# Fitting a nanobody to a phosphopantetheine-binding protein

How does a binder cover a surface that is both oily and charged? On this phosphopantetheine-binding protein, helices present leucine and isoleucine side chains among acidic and polar neighbors. Burying hydrocarbon is generally favorable, but burying a charge costs energy unless a partner replaces the water it loses.

Target sequence: MNEQAFANELAKLLEVTVDQLHVDAALGHFDNWDSLTQISVLALVRDQYQRTLSNDVFDKIATYGELLASINEAGSEGKRK

Starting nanobody, 121 residues: QVQLQESGGGLVQAGGSLRLSCTYSGQISSIIAIGWFRQAPGKERETVATIRMSSGYTQYADAVKGRFTISRDNAKDTVYLEMNSLKPEDTAVYYCASVTKDALGIYRRNWGQGTQVTVSS

In silico complex, binder last:
């Protein structure tokens, strides 16, 4: 449920359809993938998952699947911070 | 809704300086970030610099680091782009853009009209 809601909102931000967000989808290939969209994604992750990704996360990842993995990893670290 | 108005563009010689202004109005508490973008003829629009409204965190394109500074004046509801050491390749239409999130959780991108910057050699 939360993953589908996230995918729906991310698709709106990218101005694409949700079926374009497969795990291998390169985020940088979407026309709307710029710094403002990335800031919006960080805010969306906080709202949907109550998790905070680092400001530099998009230097480390390239695909939708990698973004999802980063979100999951942030949840496993929540108790340490 | 949020409205954005750019100003400060013009013609400047290489090595010169120029400061662009982006004045925002409307539902300004909904703004989460503002950025400057540019588009040269025949090229894709590219990010120049962004600022997060809550934290003041800034990011810059590699091509402008050390030469351009984005800043915010809350009293004037304005974000600036100070451009120094200008080069002919900085010639472009510069756009201000914002991302807003409203009380319903809806994200929107808002664009200004653009302002021309021309750097002569």
């Amino acid at each position: 449920m939360n993953e589908q809601a996230f995918a729906n909102e991310l698709a709106k931000l990218l101005e694409v359809t949700v079926d374009q967000l497969h795990v291998d989808a390169a985020l940088g290939h979407f026309d709307n993938w710029d710094s403002l969209t990335q800031i919006s994604v960080l805010a969306l992750v906080r709202d949907q998952y109550q998790r905070t990704l680092s400001n530099d996360v998009f230097d480390k990842i390239a695909t939708y699947g990698e973004l999802l993995a980063s979100i999951n990893e942030a949840g496993s670290e929540g108790k340490r911070k | 809704q949020v409205q954005l108005q750019e100003s400060g563009g013009g013609l400047v010689q290489a090595g010169g300086s120029l400061r662009l202004s982006c004045t925002y109005s409307g539902q300004i508490s909904s703004i989460i970030a503002i950025g400057w973008f540019r588009q040269a003829p025949g090229k894709e629009r590219e990010t120049v610099a962004t600022i997060r409204m809550s934290s003041g965190y800034t990011q810059y394109a590699d091509a402008v680091k050390g030469r351009f500074t984005i800043s915010r004046d809350n009293a004037k509801d304005t974000v600036y782009l100070e451009m120094n050491s200008l080069k002919p390749e900085d010639t472009a239409v510069y756009y201000c853009a914002s991302v807003t999130k409203d009380a319903l959780g809806i994200y929107r991108r808002n664009w200004g009209q653009g302002t021309q910057v021309t750097v002569s050699s």

All structures and outcomes here come from computation, with nothing measured at the bench. Numbering is sequential along each chain, without antibody conventions. Every swap is made in the binder, and each mutant is compared with the template, the best design so far.

## Ser55Asp

Does it matter if binder Ser55, a CDR2 residue with no steady target contact, becomes aspartate?

Result: The mutant ranks higher and becomes the template. Aspartate makes no steady contact either, so the contacts leave the gain unexplained.

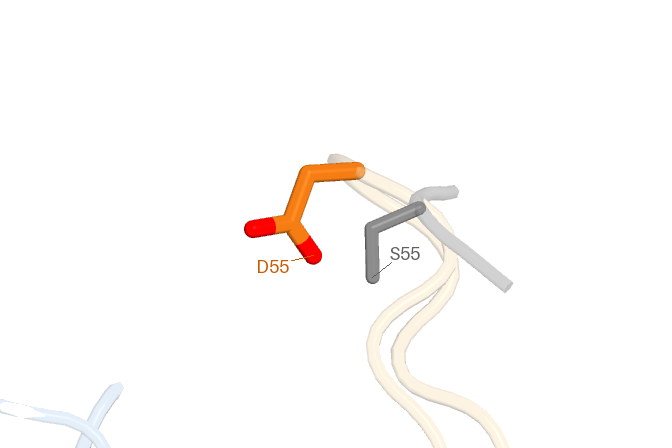
Ser55Asp, with the old side chain gray and the new one orange; target residues, blue in these close-ups, are too distant to appear here. In every panel, a dashed line is a polar contact in that particular model; the discussion ignores those that don't recur across predictions.

## Lys101Arg

What happens when one positive side chain replaces another in CDR3?

Result: Lys101Arg is predicted to stabilize the complex and is carried forward. Lysine forms a salt bridge with target Asp47. Arginine keeps that bridge and also packs against the aspartate, probably because its flat guanidinium group offers more surface.

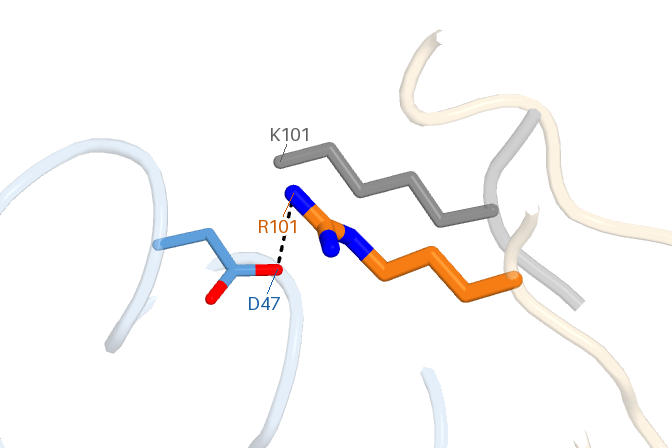
Lys101Arg beside target Asp47.

## Tyr57Asn, Val99Thr, Arg101His, Arg109Asn

Can smaller or more polar residues serve at CDR2 position 57 and three CDR3 positions?

Result: The mutant ranks far lower. Binder Asn57 trades packing on target Asn55 for a hydrogen bond, and Thr99 keeps target Leu36 while bonding to Ser40. His101 loses the bridge to target Asp47. Asn109 retains a hydrogen bond to target Thr37 but gives up the Asp34 bridge and Leu36 packing. Losing two charge pairs plausibly hurts, though no swap is isolated.

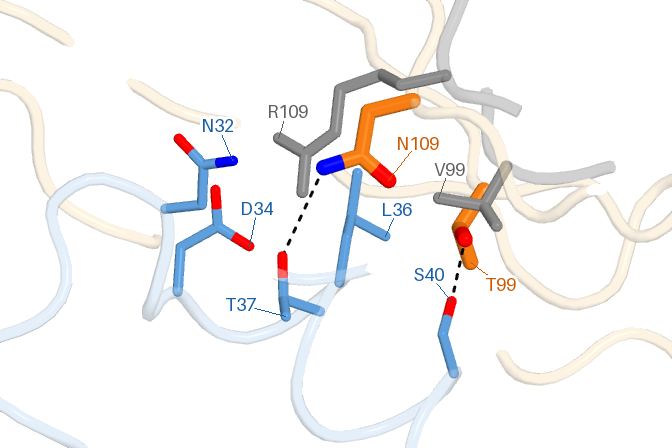
Arg109Asn and Val99Thr with target Asp34, Leu36, Thr37 and Ser40.

## Arg109Leu

Is a hydrocarbon side chain enough at CDR3 position 109?

Result: The swap is predicted to destabilize the complex severely, and no reliable binding arrangement emerges. Arginine bridges to target Asp34, packs on Leu36 and hydrogen-bonds to Thr37. Leucine could supply only packing, which suggests the polar interactions matter.

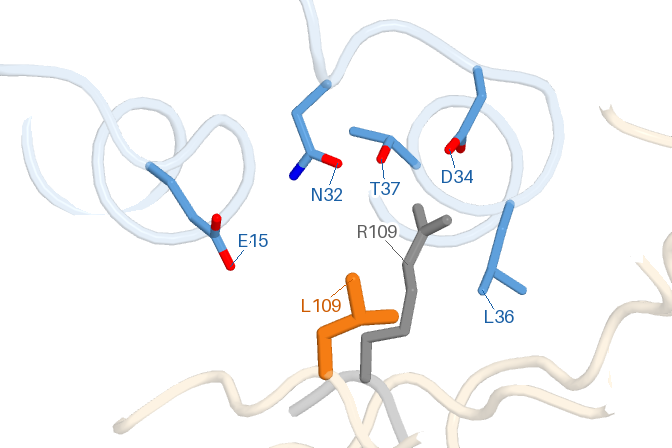
Arg109Leu near target Asp34, Leu36 and Thr37.

## Ala97Arg

What if the small alanine at the base of CDR3 grows into arginine?

Result: This mutant ranks lower. Alanine only grazes target Leu36, whereas arginine packs against it. Meanwhile binder Arg109 leaves target Asp34 and Leu36 for Glu15 and the Leu13 backbone. The new arginine appears to displace its neighbor from a better position.

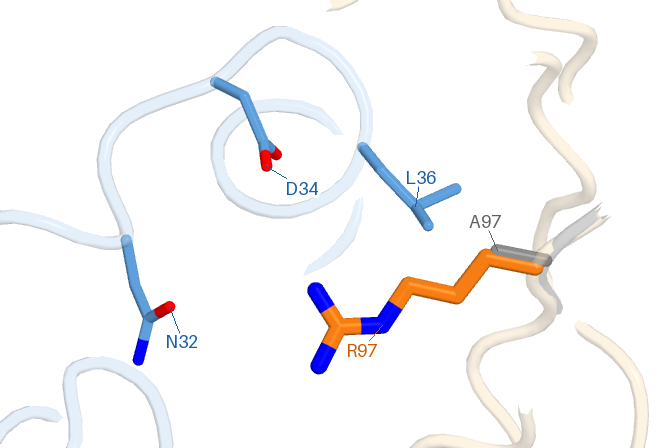
Ala97Arg near target Asn32, Asp34 and Leu36.

## Arg52Lys, Tyr57Ile, Ala97Arg, Arg109Val

How does Ala97Arg fare alongside valine at 109 and two CDR2 swaps?

Result: The combination ranks far lower. Its placement is too uncertain to yield new contacts. Valine cannot reproduce binder Arg109's polar interactions, but the CDR2 swaps also alter residues touching target Ile39 and Asn55, so the cause remains open.

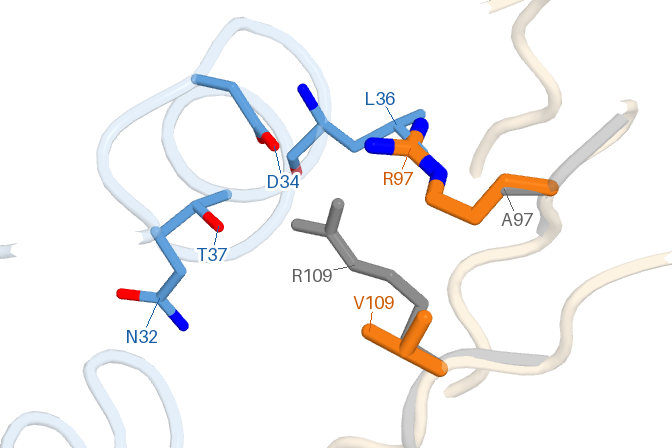
Arg109Val and Ala97Arg laid onto the template's pose, near target Asp34, Leu36 and Thr37.

## Arg52Thr

Can a short threonine replace the long arginine in CDR2?

Result: Arg52Thr is predicted to destabilize the complex. Threonine still packs on target Ile39 but loses the hydrogen bond to Asn55. The binder shifts, Arg101 exchanges target Asp47 for Glu9, and framework Phe37 leaves target Asp34. The cost may lie in this wider rearrangement.

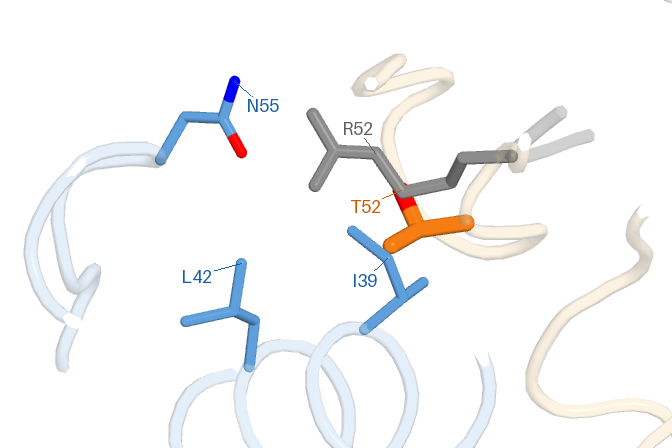
Arg52Thr with target Ile39, Leu42 and Asn55.

## Gly105Ala

What does one added methyl group do at this CDR3 position?

Result: The ranking is essentially unchanged, and the template keeps glycine. Both residues merely brush target Glu9, so the methyl seems to find little to pack against.

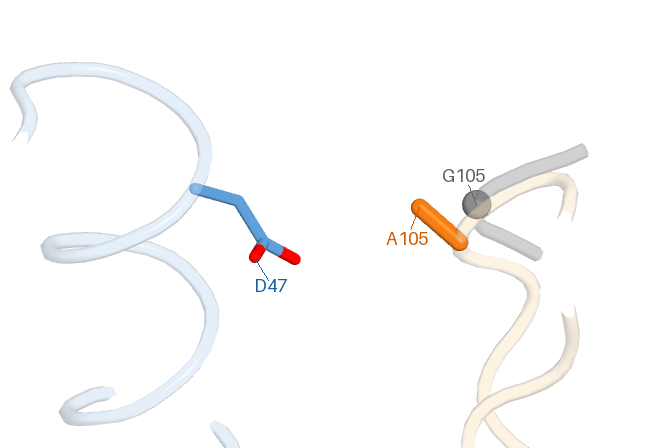
Gly105Ala near target Asp47.

## Ile32Thr, Ala33Phe, Thr50Leu, Arg101Gln

What follows from changing all three CDRs together?

Result: The mutant ranks far lower. In CDR1, Thr32 loses isoleucine's faint contacts, while Phe33 extends from target Ile39 onto Leu36, Ser40 and Ala43. Leu50 trades target Leu36 for Ile39, and neutral Gln101 loses Asp47. The binder moves, and its Arg52 and Tyr57 both release target Asn55. Added bulk may force that move, but four swaps share the outcome.

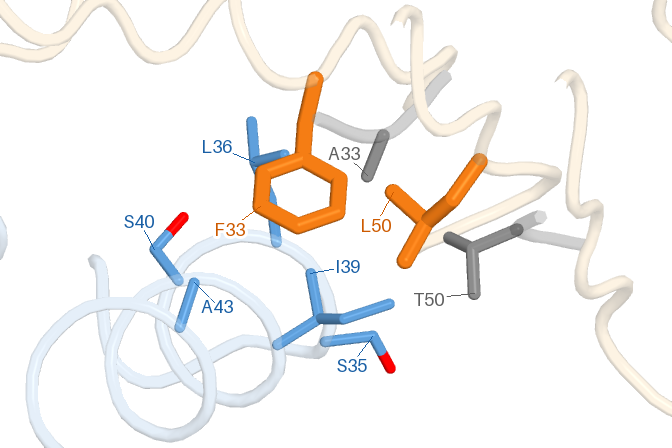
Ala33Phe and Thr50Leu with target Ser35, Leu36, Ile39, Ser40 and Ala43.

## Tyr57Lys

How does a flexible cation compare with an aromatic ring in CDR2?

Result: A large destabilization is predicted. Tyrosine packs on target Asn55, which lysine hardly reaches. Elsewhere, two hydrogen bonds appear, but binder Glu44 approaches the like-charged target Asp31. The ring may provide a broad contact that a thin chain cannot.

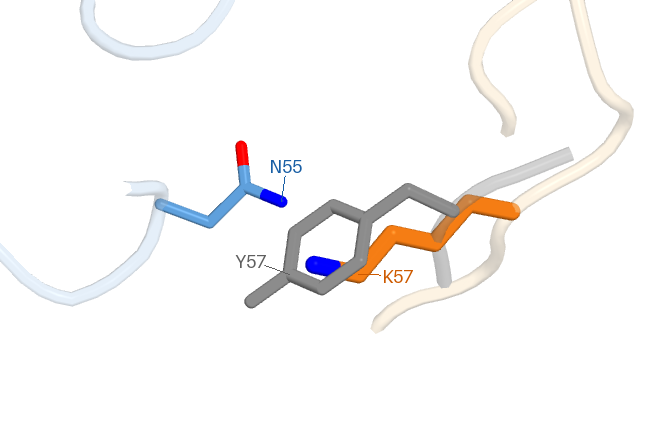
Tyr57Lys beside target Asn55.

## Arg52Ile

What about a branched hydrophobic residue at CDR2 position 52?

Result: The mutant ranks lower. The binder shifts, and position 52 leaves target Ile39 and Asn55 to pack on Ala43 and Arg46. Binder Asp55 gains a bridge to target Arg46, but Thr50 slips off target Ser35 and Leu36. As with threonine, removing arginine seems to unsettle the surrounding contacts in this template.

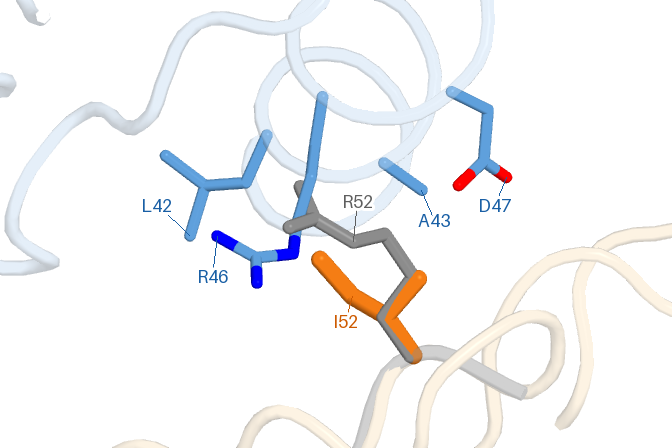
Arg52Ile with the old binder laid onto the new pose, near target Leu42, Ala43 and Arg46.

## Gly105Arg

Does a long, charged side chain at CDR3 position 105 make a difference?

Result: Predicted stability stays about level, so glycine remains. Arginine packs on target Asp47 without forming a salt bridge. Together with the alanine mutant, this suggests a tolerant position that contributes little.

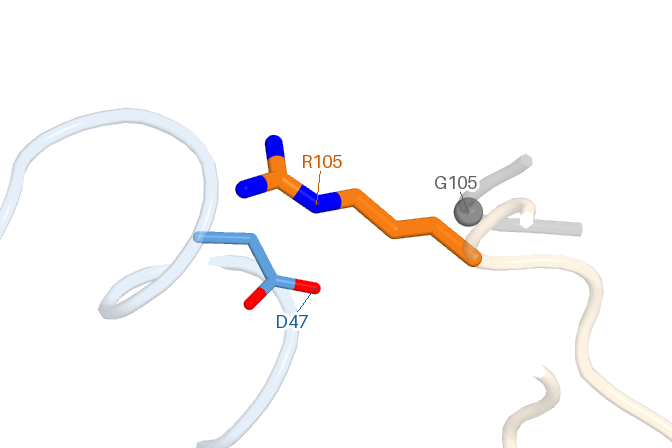
Gly105Arg beside target Asp47.

## Tyr57Glu

How does a negative charge fare at CDR2 position 57?

Result: Tyr57Glu ranks far lower. Glutamate hydrogen-bonds to target Asn55 in place of tyrosine's packing. Since either charge gives a large drop, loss of the ring is a likelier explanation than the sign of the charge.

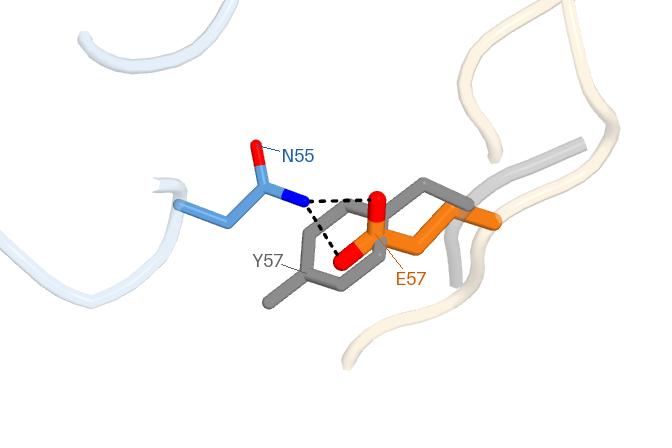
Tyr57Glu beside target Asn55.

## Thr50Val, Arg52Ile, Gln59Arg, Tyr107Leu

What happens when Arg52Ile comes with two more CDR2 swaps and one in CDR3?

Result: The set is predicted to stabilize the complex and becomes the template. Val50 keeps target Ser35 and Leu36 and adds Ile39. Ile52 packs on target Ile39 and Ala43. Arg59 turns glutamine's glancing contacts into packing on target Ile39 and a hydrogen bond to Gln38. Leu107 keeps target Leu13 and gains Glu9, giving up Ser40 and Leu44.

Binder Asp55 now bridges to target Arg46, while binder Arg101 leaves target Asp47 for Glu9 and Gln48. Closer hydrophobic enclosure of target Ile39 may explain the gain, though no single swap can claim it. Arg52Ile ranks lower alone, so context evidently matters.

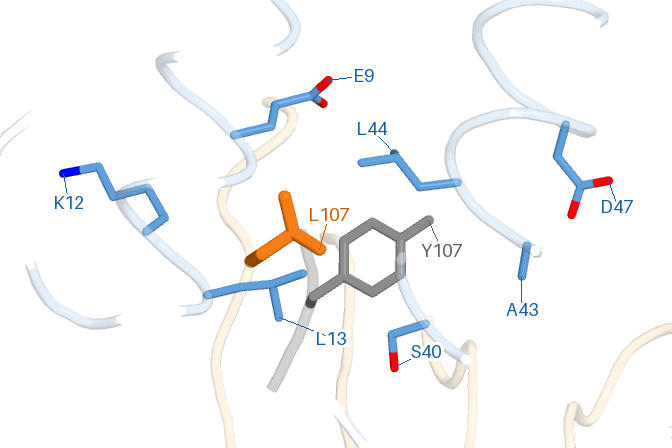
Tyr107Leu with target Glu9, Leu13, Ser40 and Leu44.

## Gly35Tyr, Ser54Leu, Gly105Ser, Arg109Tyr

How does the template respond to two tyrosines, a leucine and a serine spread across the CDRs?

Result: The mutant ranks far lower and has no dependable docked structure. Tyr35 adds bulk where glycine skims target Leu36, Leu54 cannot keep serine's hydrogen bond to target Arg46, and Tyr109 cannot form the salt bridge to target Asp34. Any could contribute; position 105 has so far been tolerant.

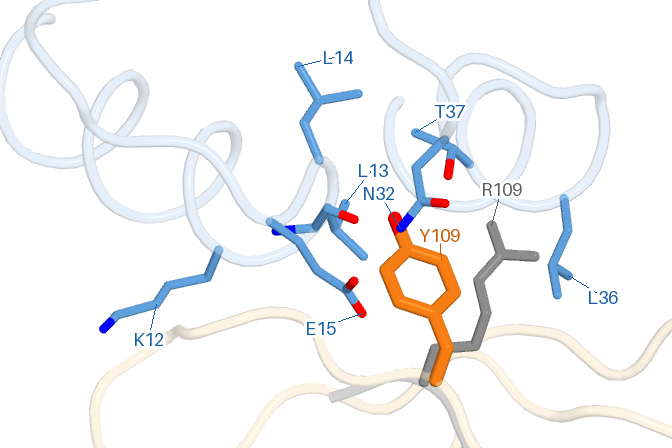
Arg109Tyr laid onto the template's pose, near target Asn32, Leu36 and Thr37.

## Ile34Val, Gly35Thr, Val50Tyr, Ile52Leu

What does reshaping the CDR1 and CDR2 surface over target Leu36 and Ile39 do?

Result: The model predicts strong destabilization. Val34 loses a faint contact with target Leu36, and Thr35 touches only lightly. Tyr50 keeps target Ile39 but loses Ser35 and Leu36, while Leu52 leaves Ile39 for Arg46, retaining Ala43. Binder Arg59 also loses its bond to target Gln38. Tyrosine may be too large here, although it is not tested alone.

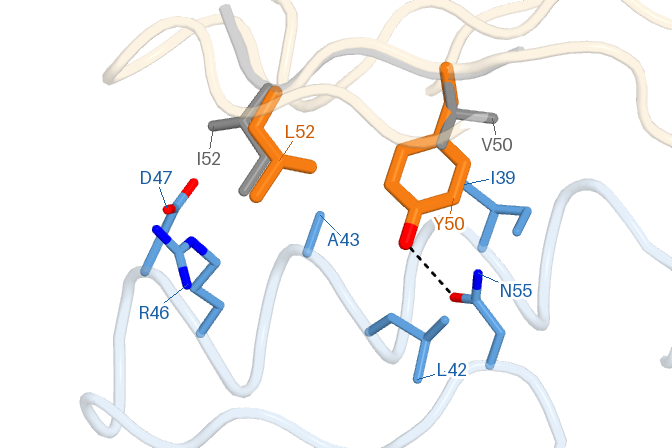
Ile52Leu and Val50Tyr with the old binder laid onto the new pose, near target Ile39, Ala43 and Arg46.

## Val99Gly

What happens without the side chain at CDR3 position 99?

Result: The ranking falls sharply. Valine packs on target Leu13, Leu36 and Ser40, while glycine only skirts the last two. Binder Val50 also loses target Leu36, and binder Arg109 loses target Thr37. A packing gap and a looser loop are both plausible causes.

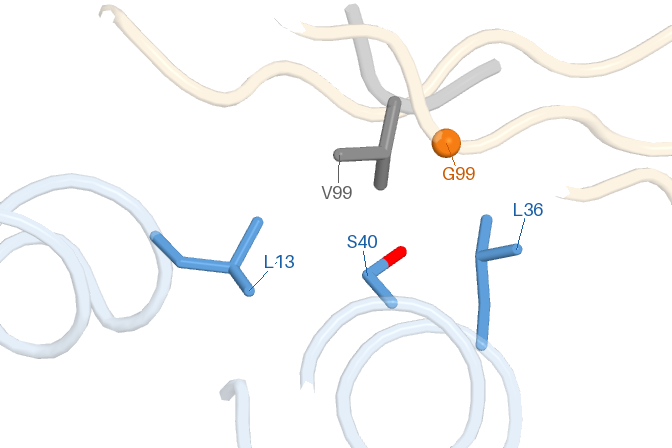
Val99Gly with target Leu13, Leu36 and Ser40.

## Ile52Val

Does trimming one carbon from this CDR2 side chain matter?

Result: The mutant ranks about the same, and isoleucine stays. Valine keeps target Ile39 but no longer packs on Ala43, suggesting that the latter contact is dispensable.

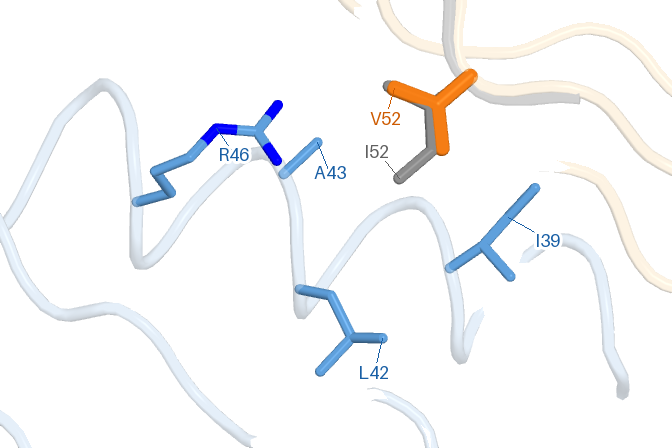
Ile52Val with target Ile39 and Ala43.

## Val50Pro, Arg59Gly, Arg101Gly, Arg109Leu

How do a proline, two glycines and a leucine fare across CDR2 and CDR3?

Result: The combination ranks far lower, with no trustworthy placement. It removes arginines serving target Gln38, Glu9 and Asp34, and proline may distort the backbone facing target Leu36. Arg109Leu alone causes a similar drop in an earlier template, so the other swaps cannot be judged.

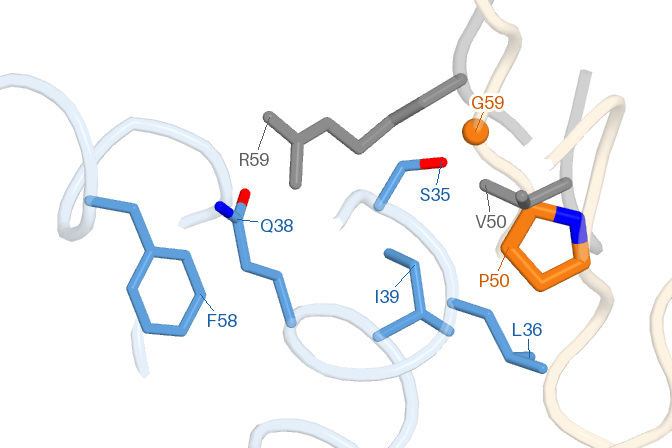
Val50Pro and Arg59Gly near target Ser35, Leu36, Gln38 and Ile39.

## The resulting design

The best design carries Thr50Val, Arg52Ile, Ser55Asp, Gln59Arg, Lys101Arg and Tyr107Leu. It ranks far higher than the start, and its interface is predicted with confidence.

Final sequence: QVQLQESGGGLVQAGGSLRLSCTYSGQISSIIAIGWFRQAPGKERETVAVIIMSDGYTRYADAVKGRFTISRDNAKDTVYLEMNSLKPEDTAVYYCASVTRDALGILRRNWGQGTQVTVSS

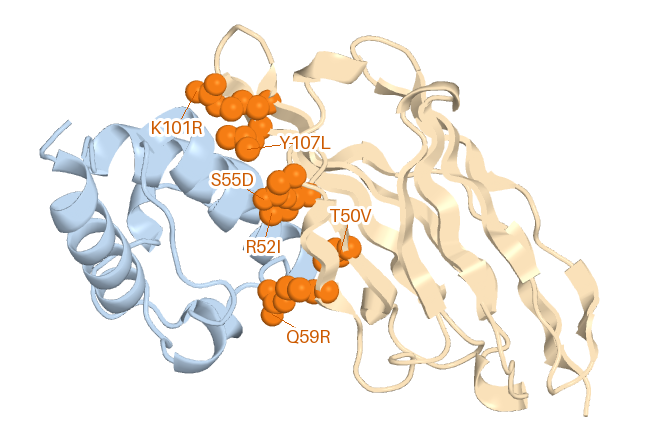
The whole final complex, with the target pale blue, the binder pale orange and side chains that differ from the start as orange spheres.

## What this target wants

The predictions favor compact hydrophobic residues over target Leu13, Leu36 and Ile39. Binder Val99 has the clearest support. Val50, Ile52 and Leu107 extend that surface, though they gain only as a group with Arg59, and valine then serves about as well at 52. Binder position 57 favors tyrosine, whose ring lies on target Ile39 and Asn55.

Around this core, the predictions favor long or charged side chains with matched partners. Binder Arg109 links target Asp34, Leu36 and Thr37, and every mutant lacking it ranks far lower. Binder Arg101 pairs with a target acid, finally Glu9. Binder Arg59 reaches target Gln38, while binder Ser54 and Asp55 meet target Arg46.

The computed outcomes argue against replacing binder Arg109, crowding it with arginine at 97, putting glycine at 99 or placing a charge at 57. Bulky residues at 33, 35 and 50 are suspect, but appear only in combinations. Position 105 looks permissive, with little to gain.